Edits to a minibinder against a barley exonuclease domain protein

The surface covered by the binder combined an exposed strand, a helix and their neighbouring loops on a 3'-5' exonuclease domain-containing protein from barley (Hordeum vulgare subsp. vulgare). All structures and binding effects described here came from computation, not experiment.

Target sequence: MPTRFGEVLAHGKTKLDVVYTNESREVPHFLRQLKGRWLDAAVDHEKFLGLDLEYTADQRGVAVIQLCFKHHVLIFQWER

Starting sequence of the 94-residue binder: RPPMDPRDVVREVVRQLGLPEAVLPALLATVDRAERSPERRAVVFIDLAADPSRPRVYAAFGSSGAAELAEAFARRKGSEDSVELFQSLVDELR

A model of the two together, with the target as the first chain:
């Protein structure tokens, strides 16, 4: 799946900036932005990272990984 | 061509964020459990607020634990109740 950008409303209120991709290079890119631009500048109660990992039941060779920091989200699709 | 598999992703998280090496085995074990379990899902919360050199790692498996962690994360500040719930789950699993 090619890289796509979007906004999503969580709980009908919180605007999330979402990157959808299957391109491996986008993972370190997102993490560098997270570290260099967002994490070090964040206040203490914002210094949390979320990682959501889900495998498909069919083949176990497909996974969806979400990396979340504040309103910034990367959704990375991995396929064997 | 070589895809970055889920283990490569967690290695990259540790590397890019400068997390201590000790975090990596816990993250890898979480990936392994998610892959082999009937739940096929894990959600991890990495708390850097108190001490970035000693992050606290919380993991939840299955849809109910994952939903609570995802909800707390999506609100940016996290709910104090959700953080305490995940802390209790981690403590009970030790």
């Amino acid at each position: 799946m090619p890289t796509r950008f979007g906004e999503v409303l969580a709980h009908g209120k919180t605007k999330l900036d979402v990157v959808y991709t299957n391109e491996s290079r986008e993972v370190p890119h997102f993490l560098r932005q997270l570290k260099g631009r967002w994490l070090d500048a964040a206040v203490d109660h914002e210094k949390f990272l979320g990682l959501d990992l889900e495998y498909t039941a069919d083949q176990r060779g497909v996974a969806v990984i979400q990396l979340c920091f504040k309103h910034h989200v990367l959704i990375f699709q991995w396929e064997r | 061509r070589p895809p970055m598999d889920p283990r490569d992703v967690v290695r990259e998280v540790v590397r890019q964020l400068g997390l201590p090496e000790a975090v990596l085995p816990a993250l890898l074990a979480t990936v392994d459990r998610a892959e082999r379990s009937p739940e096929r899902r894990a959600v991890v919360f990495i708390d850097l607020a108190a001490d970035p050199s000693r992050p606290r790692v919380y993991a939840a498996f299955g849809s109910s634990g994952a939903a609570e962690l995802a909800e707390a994360f999506a609100r940016r500040k996290g709910s104090e109740d959700s953080v305490e719930l995940f802390q209790s789950l981690v403590d009970e699993l030790r």

Binder residues 40 to 49 formed backbone hydrogen bonds along target residues K47 to Y55, while the binder's first helix lay against a largely hydrophobic patch. Each variant was made from the parent sequence, meaning the best design up to that point.

The first variant changed M to Q at position 4, E to M at 12, E to Q at 35 and K to N at 77. On the target, the methionine had touched S24, V27, P28 and F76, the first glutamate P28 and L31, the second Y55, and the lysine H45. The variant was predicted to bind more weakly. Binder Q4 only grazed target W78 and binder N77 had no steady partner, losses that plausibly contributed.

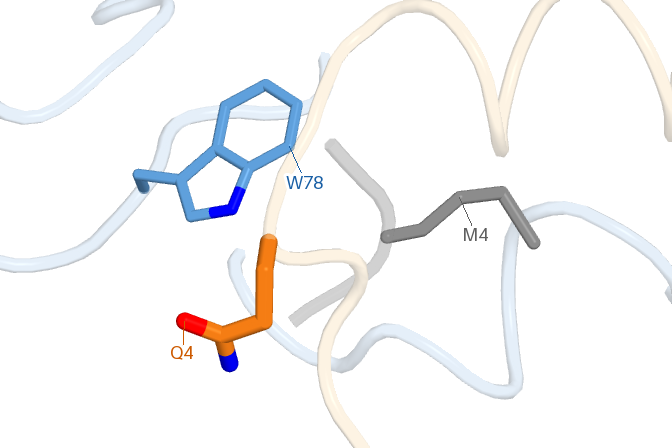
M to Q at position 4 near target W78, with the old binder overlaid on the new pose (old side chain gray, new orange, target blue). In every panel, a dashed line is a polar contact in that particular model; the discussion ignores those that don't recur across predictions.

Another variant changed D to W at position 5 and E to S at 71, residues that had touched target W78 and H11, respectively. It too was predicted to bind more weakly. The new tryptophan met target G61, the serine lost its partner, and binder P6 left target W78, suggesting a less well seated first helix.

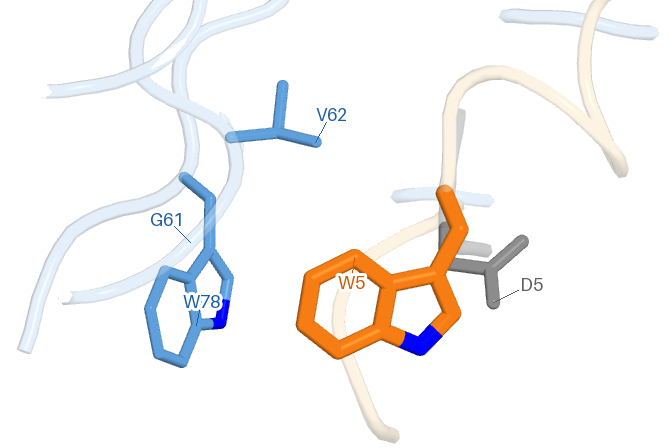
D to W at position 5, with target G61, V62 and W78.

Next came M to S at position 4, E to R at 35, F to Y at 73 and R to N at 76. Besides the contacts described for positions 4 and 35, the phenylalanine had covered target F48 to G50, and the arginine had brushed target H45 and E46. Predicted binding weakened. The serine made a backbone hydrogen bond with target W78, and the tyrosine retained only target F48, so reduced hydrophobic contact was a likely cause.

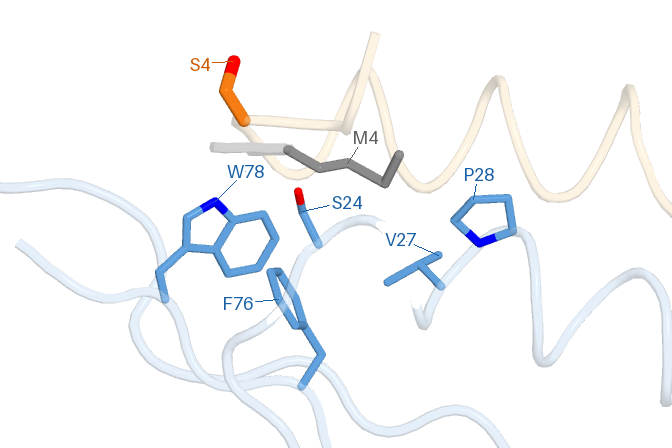
M to S at position 4, with target S24, V27, P28, F76 and W78.

P to W at position 2 was paired with R to A at 41. The proline had skimmed target S24, while the arginine had formed a salt bridge with target D52 and touched E54. This pair was predicted to bind more weakly. Although the tryptophan rested against target S24 and R25, it probably could not offset the lost charge pairing.

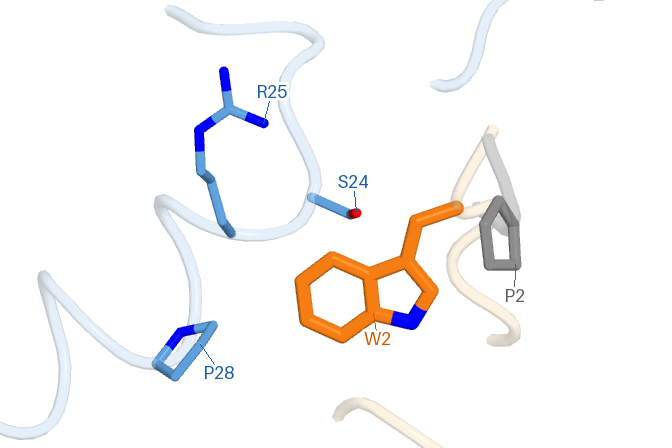
P to W at position 2, with target S24, R25 and P28.

R to N at position 1 and S to E at 88 replaced residues without steady target contacts. The variant was predicted to bind more tightly and became the parent sequence. The asparagine touched target E23 and hydrogen-bonded to target S24 and the backbone of S24 and R25, while the glutamate reached target H11. Anchoring the binder's loose N-terminus may have helped, although neither edit was tested alone.

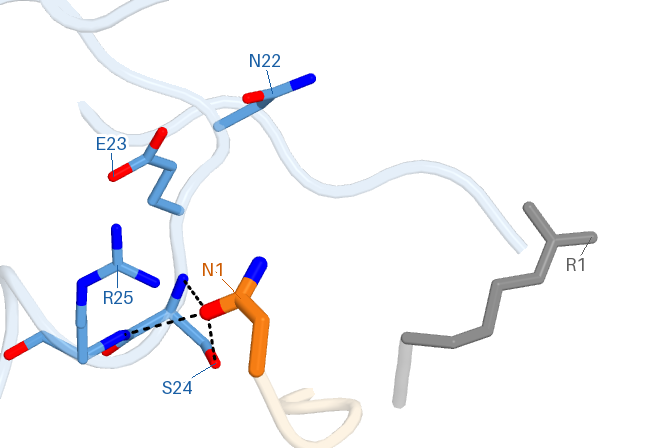
R to N at position 1 beside target N22 to R25, with the old binder overlaid on the new pose.

The following variant changed F to Y at position 45, which had touched target G50, and L to R at 89, which had touched target L16, C68 and V73. It was predicted to bind about as tightly and was not kept. The tyrosine met target F48 and the arginine found no steady partner, suggesting that the leucine's contacts were dispensable.

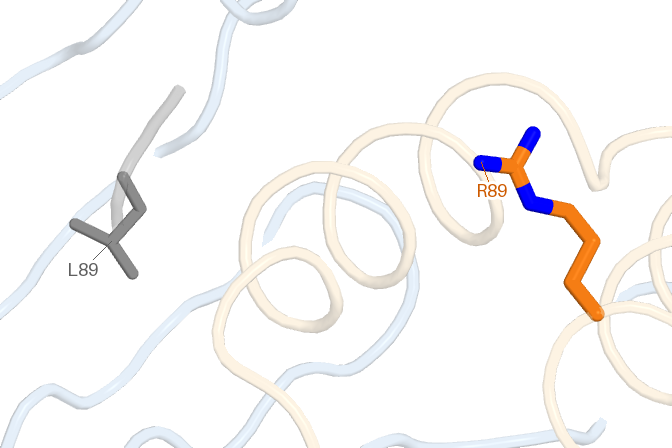
L to R at position 89, with the old binder overlaid on the new pose.

E to A at position 12, V to I at 13, S to A at 79 and L to N at 93 came together. In that order, the old residues had touched target V27, P28 and L31; L31 and L49; H45; and V18 and I75. The model predicted weaker binding. Binder A12 scarcely reached target L31, binder N93 traded hydrophobic contacts for a hydrogen bond to target Q66, and binder N1 lost its hydrogen bonds. Any of these could have mattered.

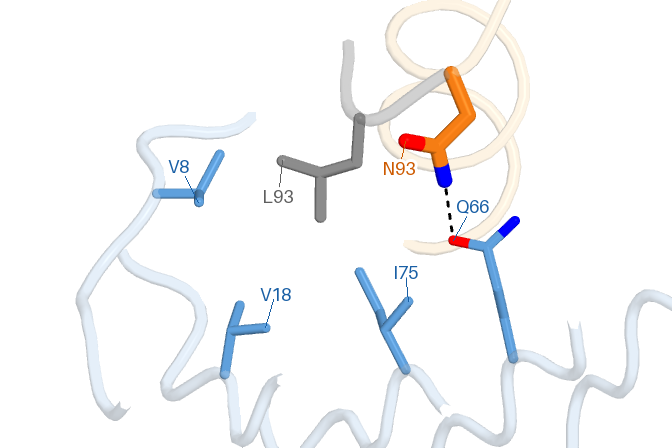
L to N at position 93, with target V8, V18, Q66 and I75.

P to A at position 6 accompanied L to Y at 17. The proline had nestled among target L53, Y55, I65 and W78, and the leucine against target L31 and K35. The result was predicted to bind more weakly. The tyrosine extended to target L39 and L49, but the alanine kept only target W78. Vacating the proline's hydrophobic site may have outweighed the added contacts.

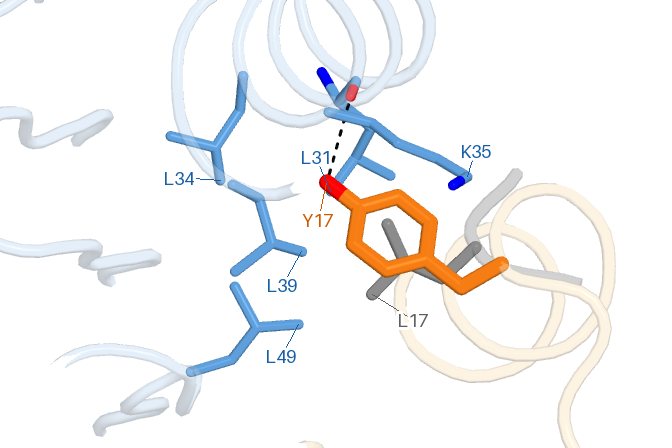
L to Y at position 17, with target L31, L34, K35, L39 and L49.

V to I at position 31, beside target L53, was combined with E to L at 84, which had no steady partner. Predicted binding was essentially unchanged, and the parent sequence stayed. The isoleucine preserved the valine's contact, as suits a conservative edit, and the leucine reached target H11 without evident benefit.

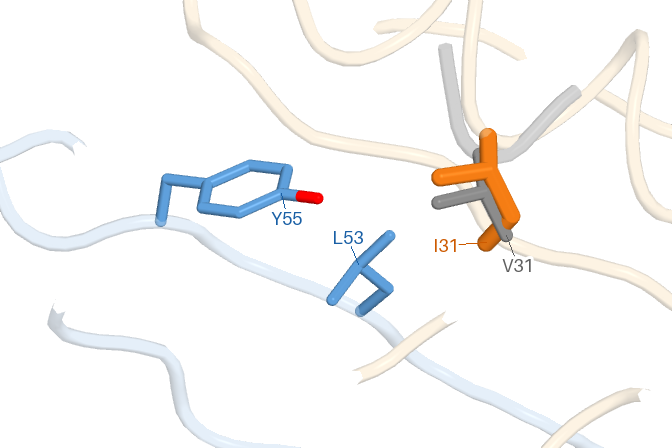
V to I at position 31, with target L53 and Y55.

A further variant changed P to T at position 2, A to W at 34, L to W at 48 and F to L at 73. Their respective target partners had been S24; L53 and Y55, lightly; L39, K47 and F48; and F48. It was predicted to bind more weakly. Binder W34 spread over target L53 to Y55 and A63, while binder P6 lost target L53 and Y55, and binder L73 had no steady contact. The large ring may have displaced the proline.

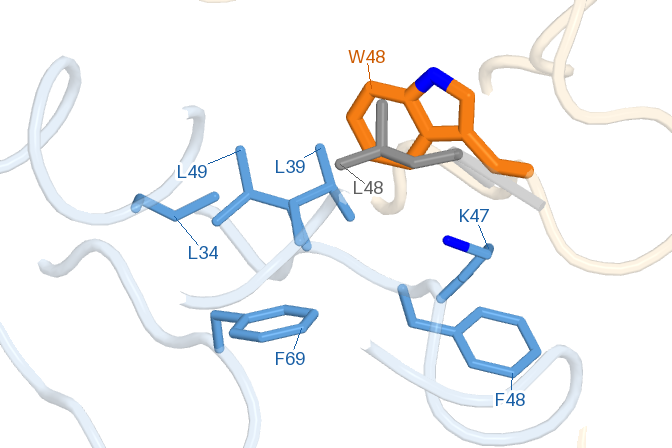
L to W at position 48, with target residues including L39, K47, F48 and L49.

L to Q at position 17, which had lain against target L31 and K35, was joined by D to E at 81, which lacked a steady contact. Weaker binding was predicted. The glutamate remained unengaged, whereas the glutamine hydrogen-bonded to the backbone of target L31 and sat among target L34, L39 and L49. Burying a polar amide among leucines probably cost more than that bond returned.

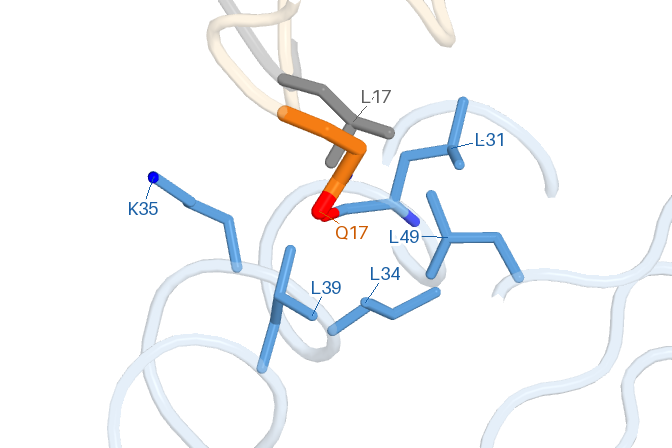
L to Q at position 17, with target L31, L34, K35, L39 and L49.

Then came E to N at position 12, L to D at 17, E to K at 84 and E to L at 92. The first two residues had lined the target helix between V27 and K35, the third had no steady partner, and the fourth had grazed target V8 and L9. This variant was predicted to bind far more weakly. Binder N12 lost contact, binder D17 shifted to target P28 and a salt bridge with R32, and binder N1 lost its hydrogen bonds. A charge replacing the leucine may have pulled the first helix out of position.

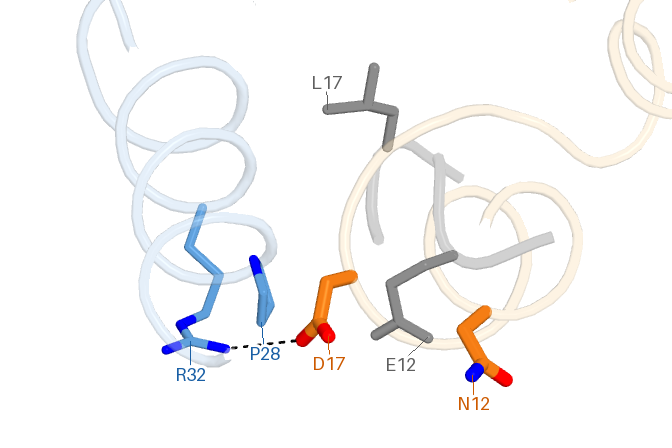
L to D at position 17 and E to N at 12 near target P28 and R32, with the old binder overlaid on the new pose.

A to L at position 34 was tried with I to Y at 46. The alanine had brushed target L53 and Y55, and the isoleucine had met target L49 through both side chain and backbone. The pair was expected to bind more weakly. The tyrosine kept only the backbone bond, and the leucine settled on target L53 as binder P6 and V31 left it, again suggesting crowding.

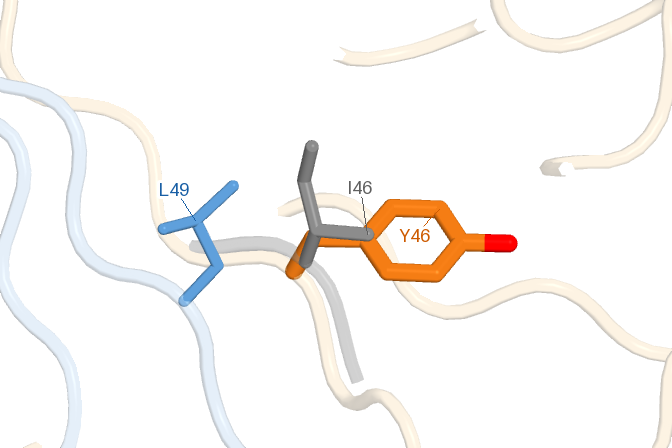
I to Y at position 46, with target L49.

Q to K at position 16, which had touched target P28, L31 and R32, came with E to P at 35, beside target Y55. Binding was predicted to weaken. The lysine placed a positive charge near target R32, and the proline, though still against target Y55, sat within a binder helix. Both repulsion and helix distortion were plausible causes.

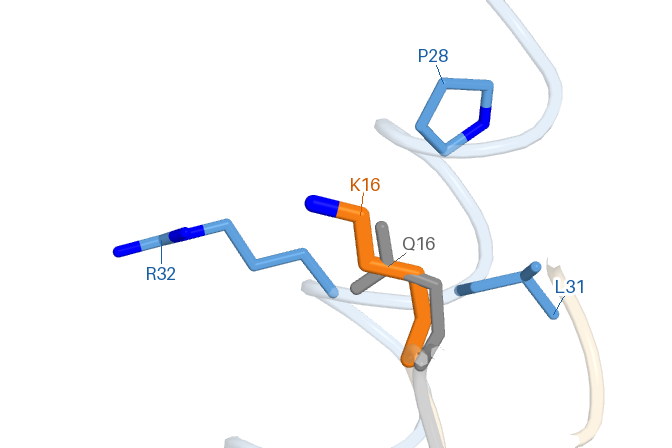
Q to K at position 16, with target P28, L31 and R32.

Q to M at position 16, facing the same target residues, was paired with R to V at 94, which had formed a salt bridge with target E54. The variant was predicted to bind about as tightly and was not carried forward. The methionine kept the glutamine's contacts while the salt bridge disappeared, suggesting that this terminal charge pair was not essential.

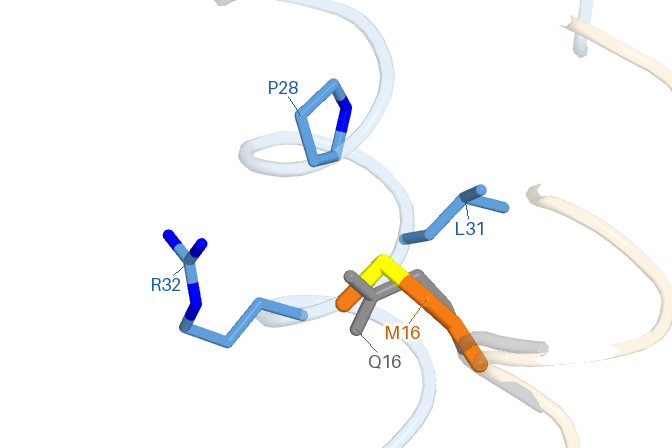
Q to M at position 16, with target P28, L31 and R32.

Another variant changed E to A at position 35, V to I at 44, K to R at 77 and L to F at 89. Their respective target partners had been Y55; L51; H45; and L16, C68 and V73. It was predicted to bind more tightly and became the parent sequence. The first three positions kept their partners, while the phenylalanine had no steady contact. Binder V31, A34 and R40 gained interactions with target Y55, perhaps because the smaller alanine allowed a closer approach, although no edit was isolated.

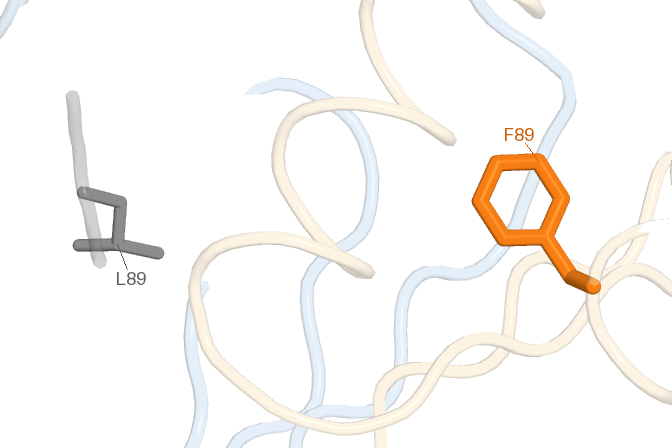
L to F at position 89, with the old binder overlaid on the new pose.

This variant was the best overall, carrying these four edits along with R to N at position 1 and S to E at 88.

Final sequence: NPPMDPRDVVREVVRQLGLPEAVLPALLATVDRAARSPERRAVIFIDLAADPSRPRVYAAFGSSGAAELAEAFARRRGSEDSVELFQEFVDELR

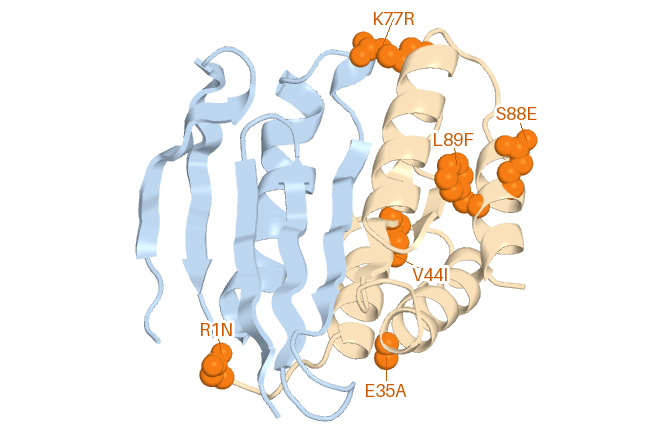
The final complex, with the target pale blue, the binder pale orange and side chains that differ from the start as orange spheres.

Taken together, the predictions favored a binder that kept its backbone pairing with target K47 to Y55, supported by aliphatic side chains at binder positions 44, 46 and 48 and an arginine at 41 opposite target D52. Along the binder's N-terminus and first helix, they favored a hydrogen-bonding asparagine at 1, methionine at 4, proline at 6, glutamate at 12, an uncharged residue at 16 and leucine at 17. Small residues at binder positions 34 and 35 appeared to suit target Y55, while binder F73 and a long basic residue at 77 covered target F48 and H45. Because edits always came in groups, these preferences remained inferences. The predictions argued against polar or charged residues at binder position 17, positive charge beside target R32, and bulky side chains that gained contacts by displacing their neighbours from target L53.